Student: What is the target, and where does the binder sit on it?

Tutor: It is a Clostridium acyltransferase, possibly just one domain of it. The site is mostly strands and loops, with aromatic and aliphatic side chains among polar and charged ones. Every structure and outcome here is predicted, and none comes from measurement.

Student: The target sequence is: MSVTSVLIKCIKWSLSFVRLLRIKLVYGRKVELHLFHGKPVYIGKNCSFKVIGEGKIIIHGAVYFDDYCTVLADNGRIVIENSTYFNTFSRLISKGEINIAQGCMFGSNVSIYDHDISLEVKEFGQKYSVKPVKIGEYVWCGINTVVTKNLKSNVLHVGNPVVYKKVSIPLMDRKHR

The starting design, a 78-residue minibinder, is: DEEEAISFKELMDDEFEDFDEMKEAFRLMNEALEKILKEDDDDDDDDDDKEVVIKLSSGKVLVLSKNPDGYVSFYKKS

Predicted structure:
């Protein structure tokens, strides 16, 4: 391991630590950051972590956010389990509940929302329909995917209707012989 | 032993050594997914399993396949 490589790594983790400290200082108990086997949360540059009203964010360590991610608990609760990775420009916005189990990978520009505008004529545009979004273990979401419903464990989810099929596909092990 | 394919679960459980390794692995996985999902229907009869081999910088190997049923899966040999 080169001296330059070690230095770059130390700088990245130091900056991440400063970002986490700032988030914790601003939000206190509304943001819980736990270790997983001694490994913390990593946060890239220009990420936005916000809690509004009764919102809460709970992250169980060994979770990585690449640059430009957004985590917004807007009166909602966001829980992210260990060994889960978010690539650039991914966003989680909760008005109710978003739970992400362990071992998930989210590609760039993935959006996870637990709410939608109410379609009742009387209240159109004034209310949100909020349903919990639960993402199971070992889920892989492809780039440019929008998640608004539960995903089963061991699922590959892709949802770009212009370039990719919008499917949820089992990620299975197949044994030979 | 050196060319044994691992599953997605094993990949995510066997945490990356550094962030650059992780980003490169994910980049390769996304490229493989794009290849395997880019299907030309003009040949419509291709029931073969389509496979893309992903060799990570760590030496780990992932094999992504598209099954005839439309499922995409990671193979783990034996």
């Amino acid at each position: 391991m080169s001296v330059t490589s070690v230095l770059i790594k130390c700088i990245k983790w130091s900056l991440s630590f400063v970002r986490l400290l700032r988030i914790k200082l601003v939000y206190g108990r509304k943001v819980e950051l736990h270790l997983f086997h001694g490994k913390p949360v990593y946060i890239g540059k220009n990420c936005s972590f916000k809690v509004i009203g009764e919102g809460k964010i709970i992250i169980h360590g060994a979770v990585y956010f690449d640059d430009y991610c957004t985590v917004l608990a807007d009166n909602g609760r966001i829980v992210i389990e260990n060994s889960t990775y978010f690539n650039t420009f991914s966003r989680l916005i909760s008005k109710g509940e978003i739970n992400i189990a362990q071992g998930c990978m989210f590609g760039s520009n993935v959006s996870i929302y637990d709410h939608d505008i109410s379609l009742e004529v009387k209240e159109f545009g004034q209310k949100y329909s909020v349903k919990p979004v639960k993402i199971g273990e070992y889920v892989w979401c492809g780039i440019n995917t929008v998640v608004t419903k539960n995903l089963k464990s061991n699922v590959l989810h892709v949802g770009n209707p212009v370039v990719y099929k919008k499917v949820s596909i089992p990620l299975m092990d197949r044994k030979h012989r | 032993d050196e060319e044994e394919a691992i599953s997605f679960k094993e990949l995510m459980d066997d945490e990356f050594e550094d962030f650059d390794e992780m980003k490169e692995a994910f980049r390769l996985m996304n490229e493989a997914l794009e290849k395997i999902l880019k299907e030309d229907d003009d040949d419509d009869d291709d029931d073969d399993d389509k496979e893309v081999v992903i060799k990570l910088s760590s030496g780990k190997v992932l094999v992504l396949s598209k099954n005839p049923d439309g499922y995409v899966s990671f193979y783990k040999k034996s």

How do they meet?

Tutor: The binder's first helix lies against target Met105 and Tyr138. Its second runs from target Tyr64 and Tyr85 past Trp140 to Val158, while its third and fourth strands also reach Trp140. This design is our first baseline, the running best against which each trial is compared.

Student: What happens with binder edits Lys9→Arg and Tyr71→Phe?

Tutor: They are predicted to weaken binding greatly. In the baseline, Lys9 of the first helix rests on target Tyr138, and Tyr71 of the fourth strand on target Pro170 and Met172. The variant has no reliable placement, so contacts cannot explain why such conservative edits cost so much.

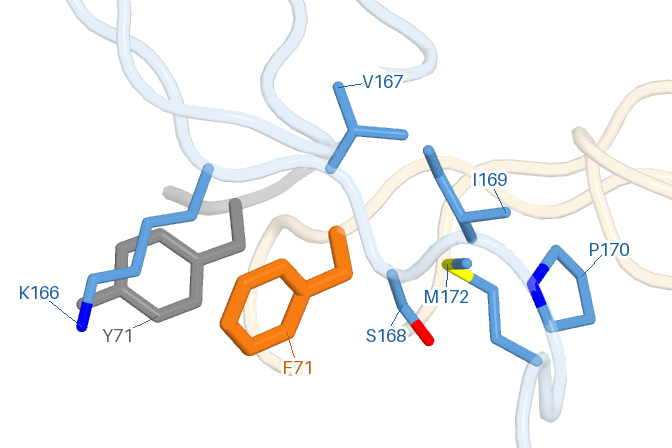
Binder Tyr71→Phe near target Pro170 and Met172, with the old side chain gray, the new one orange and target residues blue. Each close-up shows one of several predicted models, with close polar atoms joined by dashes; some don't hold up in repeat predictions, and the text doesn't count them.

Student: What about Leu64→Lys with Val72→Ala?

Tutor: Predicted binding is much weaker. These strand residues cover hydrophobic surface, Leu64 on target Trp140 and Val72 on target Leu156 and Ile169. No dependable pose emerges, plausibly because one edit puts a charge in a greasy spot and the other leaves a gap.

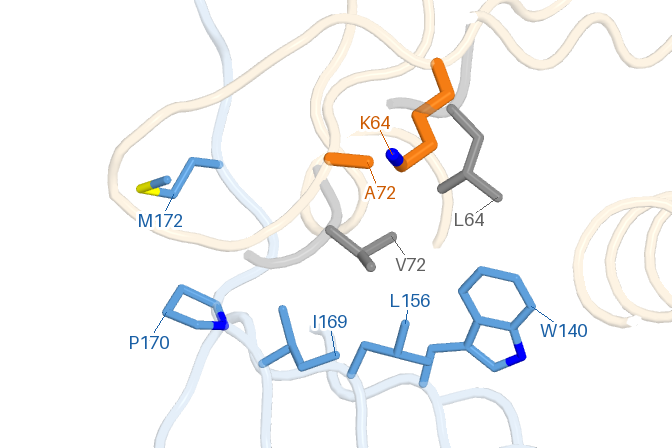
Binder Leu64→Lys and Val72→Ala with target Trp140, Leu156 and Ile169.

Student: And Phe19→Met with Lys23→His, in the second helix?

Tutor: This pair is predicted to strengthen binding and enters the baseline. Phe19 touches target Tyr42 and Tyr64, whereas flexible Met19 reaches target Trp13, Lys39, Ala62, Val63 and Tyr64. His23 trades lysine's salt bridge to target Asp66 for packing and hydrogen bonds with both Asp66 and Tyr64. Binder Asp20 also gains a hydrogen bond to target Trp13. The region seems to fit more closely, though neither edit can be credited alone.

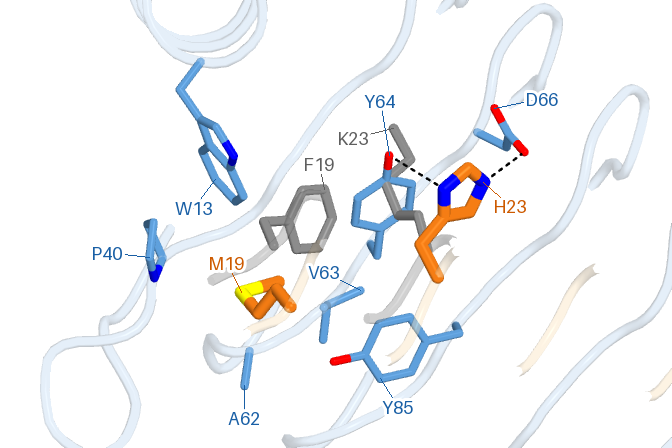
Binder Phe19→Met and Lys23→His with target Trp13, Ala62, Val63, Tyr64 and Asp66.

Student: How do the loop edits Phe16→Trp and Asp69→Glu fare?

Tutor: They are predicted to weaken binding sharply. Neither original residue has a lasting target contact, nor does Glu69, and Trp16 only grazes target Tyr85. The binder shifts: its Glu15 gains a salt bridge to target Lys39, but its Met19 loses target Ala62 and Val63. That displacement may be the cost.

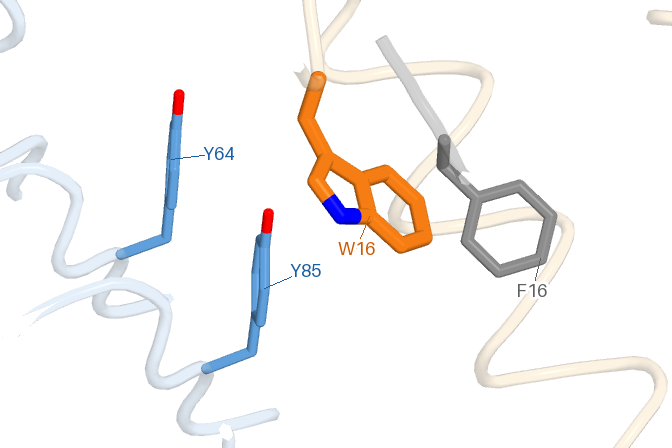
Binder Phe16→Trp with target Tyr64 and Tyr85.

Student: What do Phe26→Met and Asn67→Asp do?

Tutor: Predicted binding stays about level, so the baseline stands. Met26, in the second helix, lies against target Tyr85 and Met105 as phenylalanine does, suggesting that the ring is dispensable. In the third strand, Asp67 just brushes target Lys175, where asparagine has no steady partner.

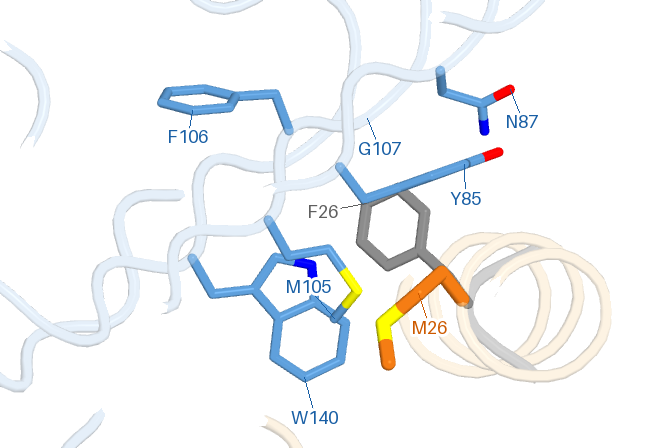
Binder Phe26→Met with target Tyr85 and Met105.

Student: What comes of Met12→Ile, Met29→Leu and Asn30→Glu?

Tutor: Together they are predicted to strengthen binding, and all are carried forward. Ile12, in the first helix, keeps target Gly103, Met105 and Tyr138 but drops Cys104. In the second, Leu29 keeps target Trp140 but drops Met105. Position 30 changes most: asparagine hydrogen-bonds to target Trp140, while glutamate bonds to target Asn87 and Ser108, including the serine's backbone, and lies against Gly107 and Ile143. A carboxylate with longer reach plausibly suits these donors, but this trial doesn't isolate it.

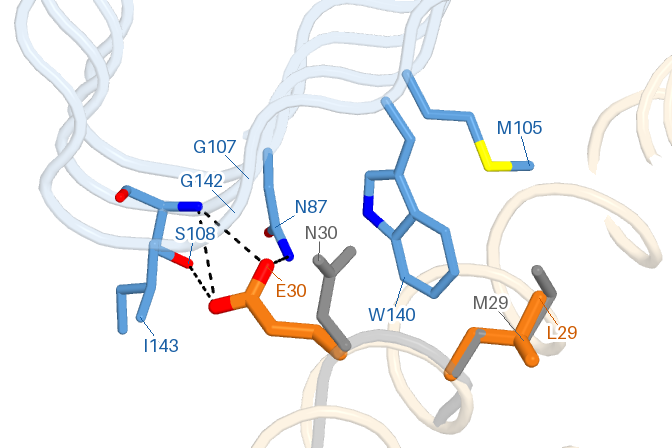
Binder Asn30→Glu and Met29→Leu with target Asn87, Met105, Ser108 and Trp140.

Student: Suppose we make Met19→Phe and Leu37→Trp?

Tutor: Binding is predicted to weaken. Phe19 retains target Trp13 and Tyr64 but loses Ala62 and Val63, and binder Asp20 loses a salt bridge to target Lys9. Trp37, late in the second helix, adds target Ile169 to leucine's contact with Val158. A rigid ring may fit position 19 less well, although the bulky tryptophan could also contribute.

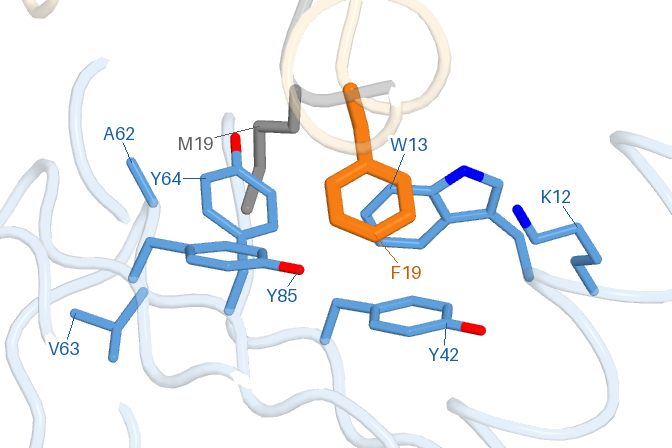
Binder Met19→Phe with target Trp13, Ala62, Val63 and Tyr64.

Student: What about Glu10→Trp, His23→Arg and Lys38→Trp?

Tutor: The prediction is far weaker binding, with no trustworthy pose. Binder Glu10 and Lys38 have no regular target partners, whereas His23 hydrogen-bonds to target Tyr64 and Asp66. Arginine may be too long for that arrangement, or exchanging charged residues for tryptophans may disturb the binder itself.

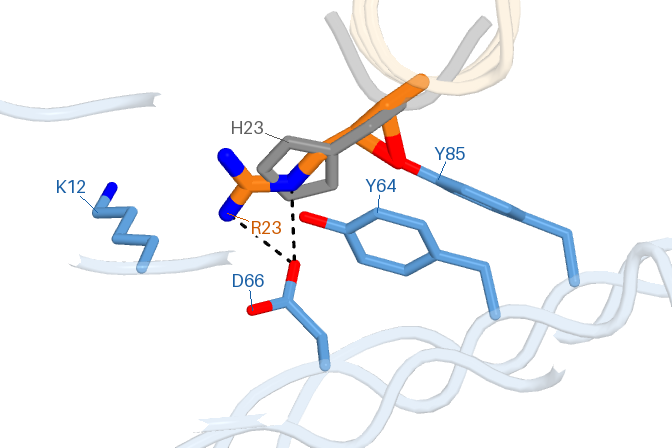
Binder His23→Arg with target Tyr64, Asp66 and Tyr85.

Student: And Glu34→Gln with Tyr71→Asp?

Tutor: There is little predicted change in binding, and neither edit is kept. Position 34, in the second helix, touches target Ile143 with or without a charge. Asp71 gives up tyrosine's contact with target Pro170, which therefore appears expendable.

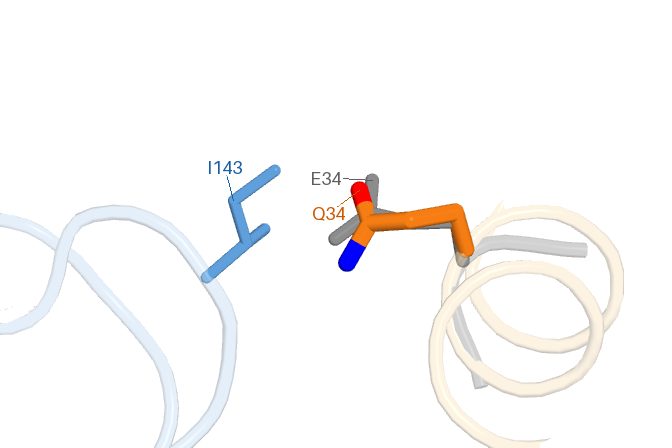
Binder Glu34→Gln with target Ile143.

Student: How about Leu29→Phe with Tyr71→His?

Tutor: Binding is expected to remain much the same, leaving the baseline in place. Phe29 meets target Trp140 as leucine does, with no evident benefit from the ring. His71 loses target Pro170, again at no apparent cost.

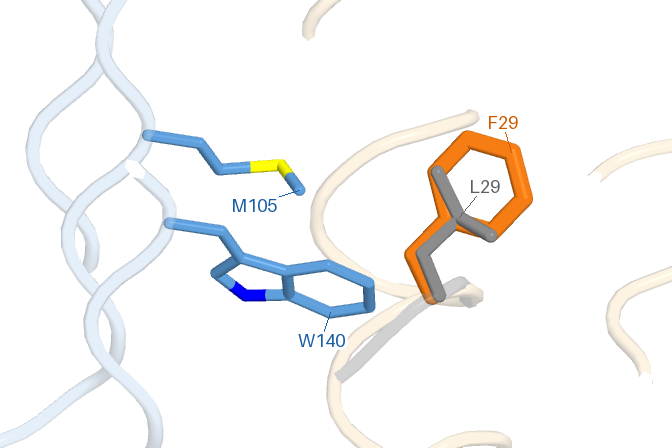
Binder Leu29→Phe with target Met105 and Trp140.

Student: What follows from Ile12→Glu, Asp13→Met and Phe26→Glu?

Tutor: These are predicted to weaken binding severely, and the binder cannot be placed with confidence. In the baseline, Ile12 and Phe26 both cover target Met105 and nearby aromatic rings, while Asp13 hydrogen-bonds to target Tyr138. Burying carboxylates there is probably costly, and methionine cannot replace that hydrogen bond.

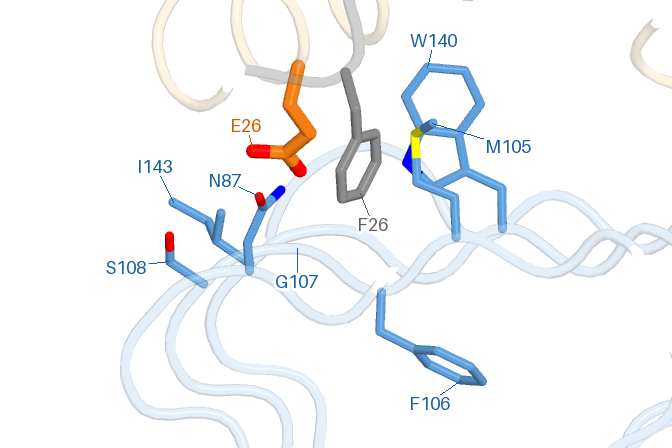
Binder Phe26→Glu with target Met105, Phe106 and Trp140.

Student: What about binder Lys9→Met and Asp20→Glu?

Tutor: Predicted binding weakens greatly, again without a reliable pose. Binder Asp20 forms salt bridges with target Lys9 and Lys12 and a hydrogen bond with Trp13, a network that an extra methylene could misalign. But binder Lys9, which rests on target Tyr138, is also replaced in the first trial, so it is a suspect too.

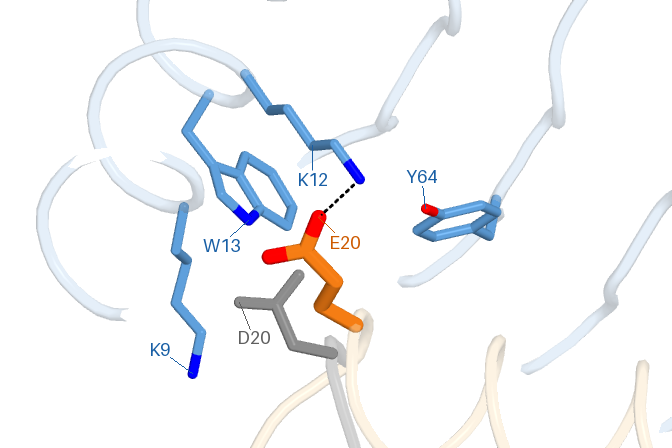
Binder Asp20→Glu with target Lys9, Lys12 and Trp13.

Student: And Phe26→Pro with Leu29→Met?

Tutor: That pair is predicted to weaken binding substantially. Pro26 keeps target Tyr85 and Met105 but loses Asn87, Phe106, Gly107 and Trp140, while Met29 adds target Met105 to its Trp140 contact. Binder Phe16 gains contacts, but binder Asp18 loses its salt bridge to target Lys9. Proline lacks the backbone hydrogen a helix needs, so distortion is a likely cause.

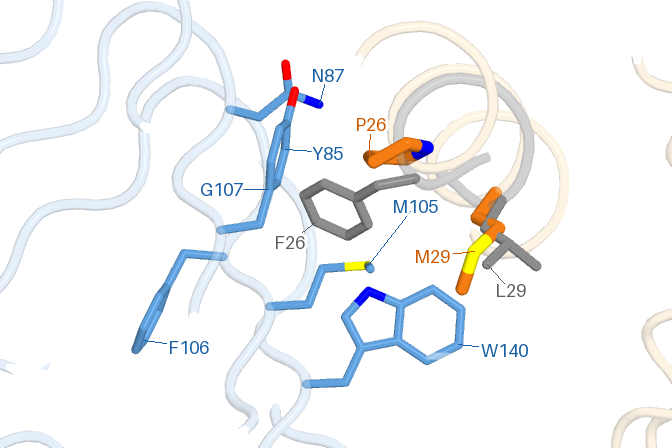
Binder Phe26→Pro and Leu29→Met with target Tyr85, Met105 and Trp140.

Student: What do Glu30→Ala and Phe74→Val do?

Tutor: Much weaker binding is predicted. Ala30 cannot make glutamate's hydrogen bonds to target Asn87 and Ser108, and only skims Trp140. In the fourth strand, Val74 loses phenylalanine's contact with that same tryptophan. Either loss could matter.

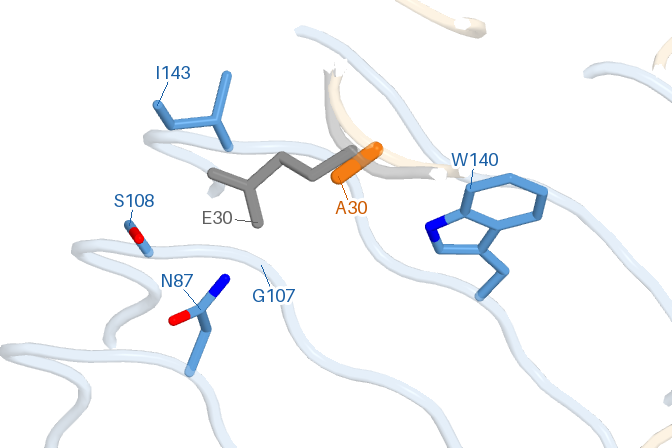
Binder Glu30→Ala with target Asn87, Ser108 and Trp140.

Student: How does Phe26→Ala with Arg27→Lys fare?

Tutor: It is predicted to strengthen binding and becomes the baseline. Ala26 retains only target Tyr85 and Met105. Where Arg27 makes glancing contacts, Lys27 forms a salt bridge with target Asp66 and a hydrogen bond with Asn87. Binder Leu29 gains target Met105, although His23 loses its hydrogen bonds to target Tyr64 and Asp66. Small, helix-friendly alanine may let its neighbors settle closer, but the edits' effects cannot be separated.

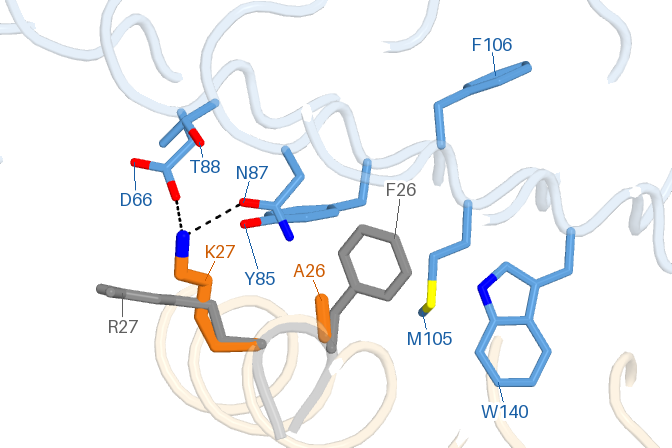
Binder Phe26→Ala and Arg27→Lys with target Asp66, Tyr85, Asn87 and Met105.

Student: What does Phe16→Trp do on this baseline, alongside Lys35→Ile?

Tutor: Predicted binding is essentially unchanged, so neither is kept. Unlike phenylalanine, Trp16 lies against target Ala62 through Tyr64 and Ser83 through Tyr85, hydrogen-bonding to the Ser83 backbone. Position 35 stays off the interface. Binder Met19 loses target Val63 and binder Val72 loses target Leu171, perhaps offsetting the gain.

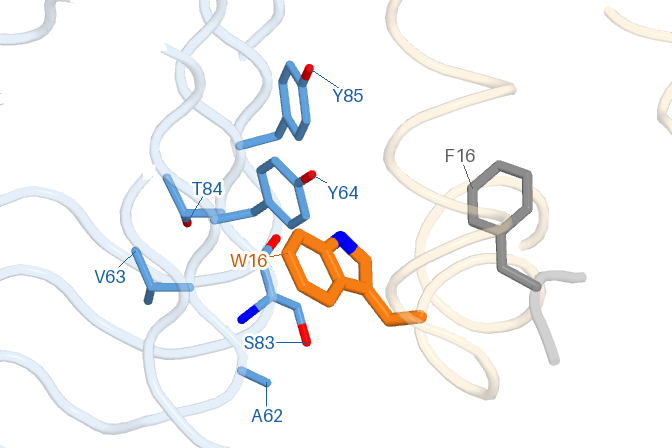
Binder Phe16→Trp with target Ala62, Tyr64, Ser83 and Tyr85.

Student: And Phe16→Trp with Glu51→Ala?

Tutor: This also leaves predicted binding about the same, and the baseline holds. Trp16 makes the same new contacts, Ala51 in the second strand drops a faint contact with target Arg177, and binder Val72 loses target Ile169 and Leu171. Tryptophan thus seems tolerable here, so the earlier loss may reflect Asp69→Glu or that older baseline.

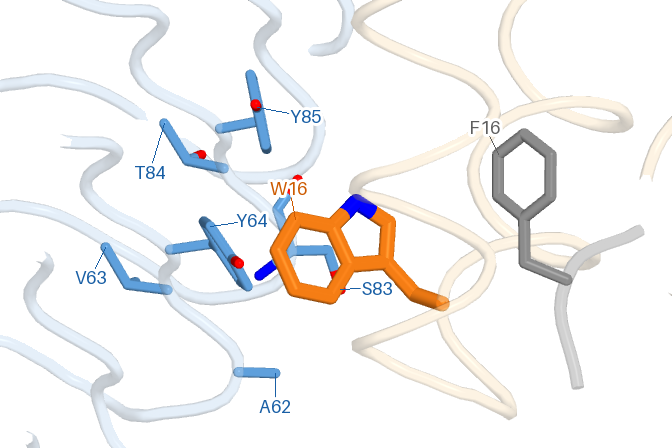
Binder Phe16→Trp with target Val63, Tyr64, Ser83 and Thr84.

Student: Which design is best overall?

Tutor: The one carrying Met12→Ile, Phe19→Met, Lys23→His, Phe26→Ala, Arg27→Lys, Met29→Leu and Asn30→Glu. It is predicted to bind far more strongly than the start, with a confidently modelled interface. Its sequence is: DEEEAISFKELIDDEFEDMDEMHEAAKLLEEALEKILKEDDDDDDDDDDKEVVIKLSSGKVLVLSKNPDGYVSFYKKS

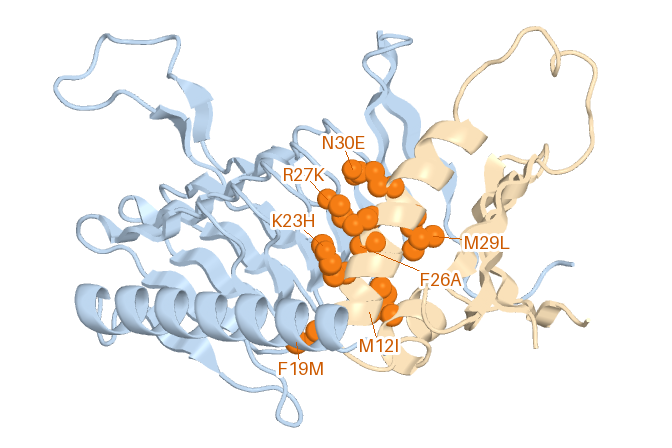
The whole final complex, with the target pale blue, the binder pale orange and side chains that differ from the start as orange spheres.

Student: So what does this target want from a binder?

Tutor: The predictions favor hydrophobic cover over target Met105, Tyr138, Trp140 and Leu156, supplied by binder Phe8, Ile12, Leu29, Leu33, Leu64, Val72 and Phe74. Along the second helix they favor flexible Met19 and compact His23 by target Tyr64, and small Ala26 paired with Lys27, whose charge meets target Asp66. Binder carboxylates supply polar anchors, Asp20 to target Lys9 and Lys12, and Glu30 to target Asn87 and Ser108.

Since the edits come in groups, these preferences are inferences. The predictions argue against charges at binder positions 12, 26 and 64, proline within the helix, shrinking residues 30, 72 or 74, and replacing binder Lys9 or Asp20 even with similar residues. Positions 34 and 71 look more forgiving, while larger rings at 16 or 29 bring no predicted gain in binding.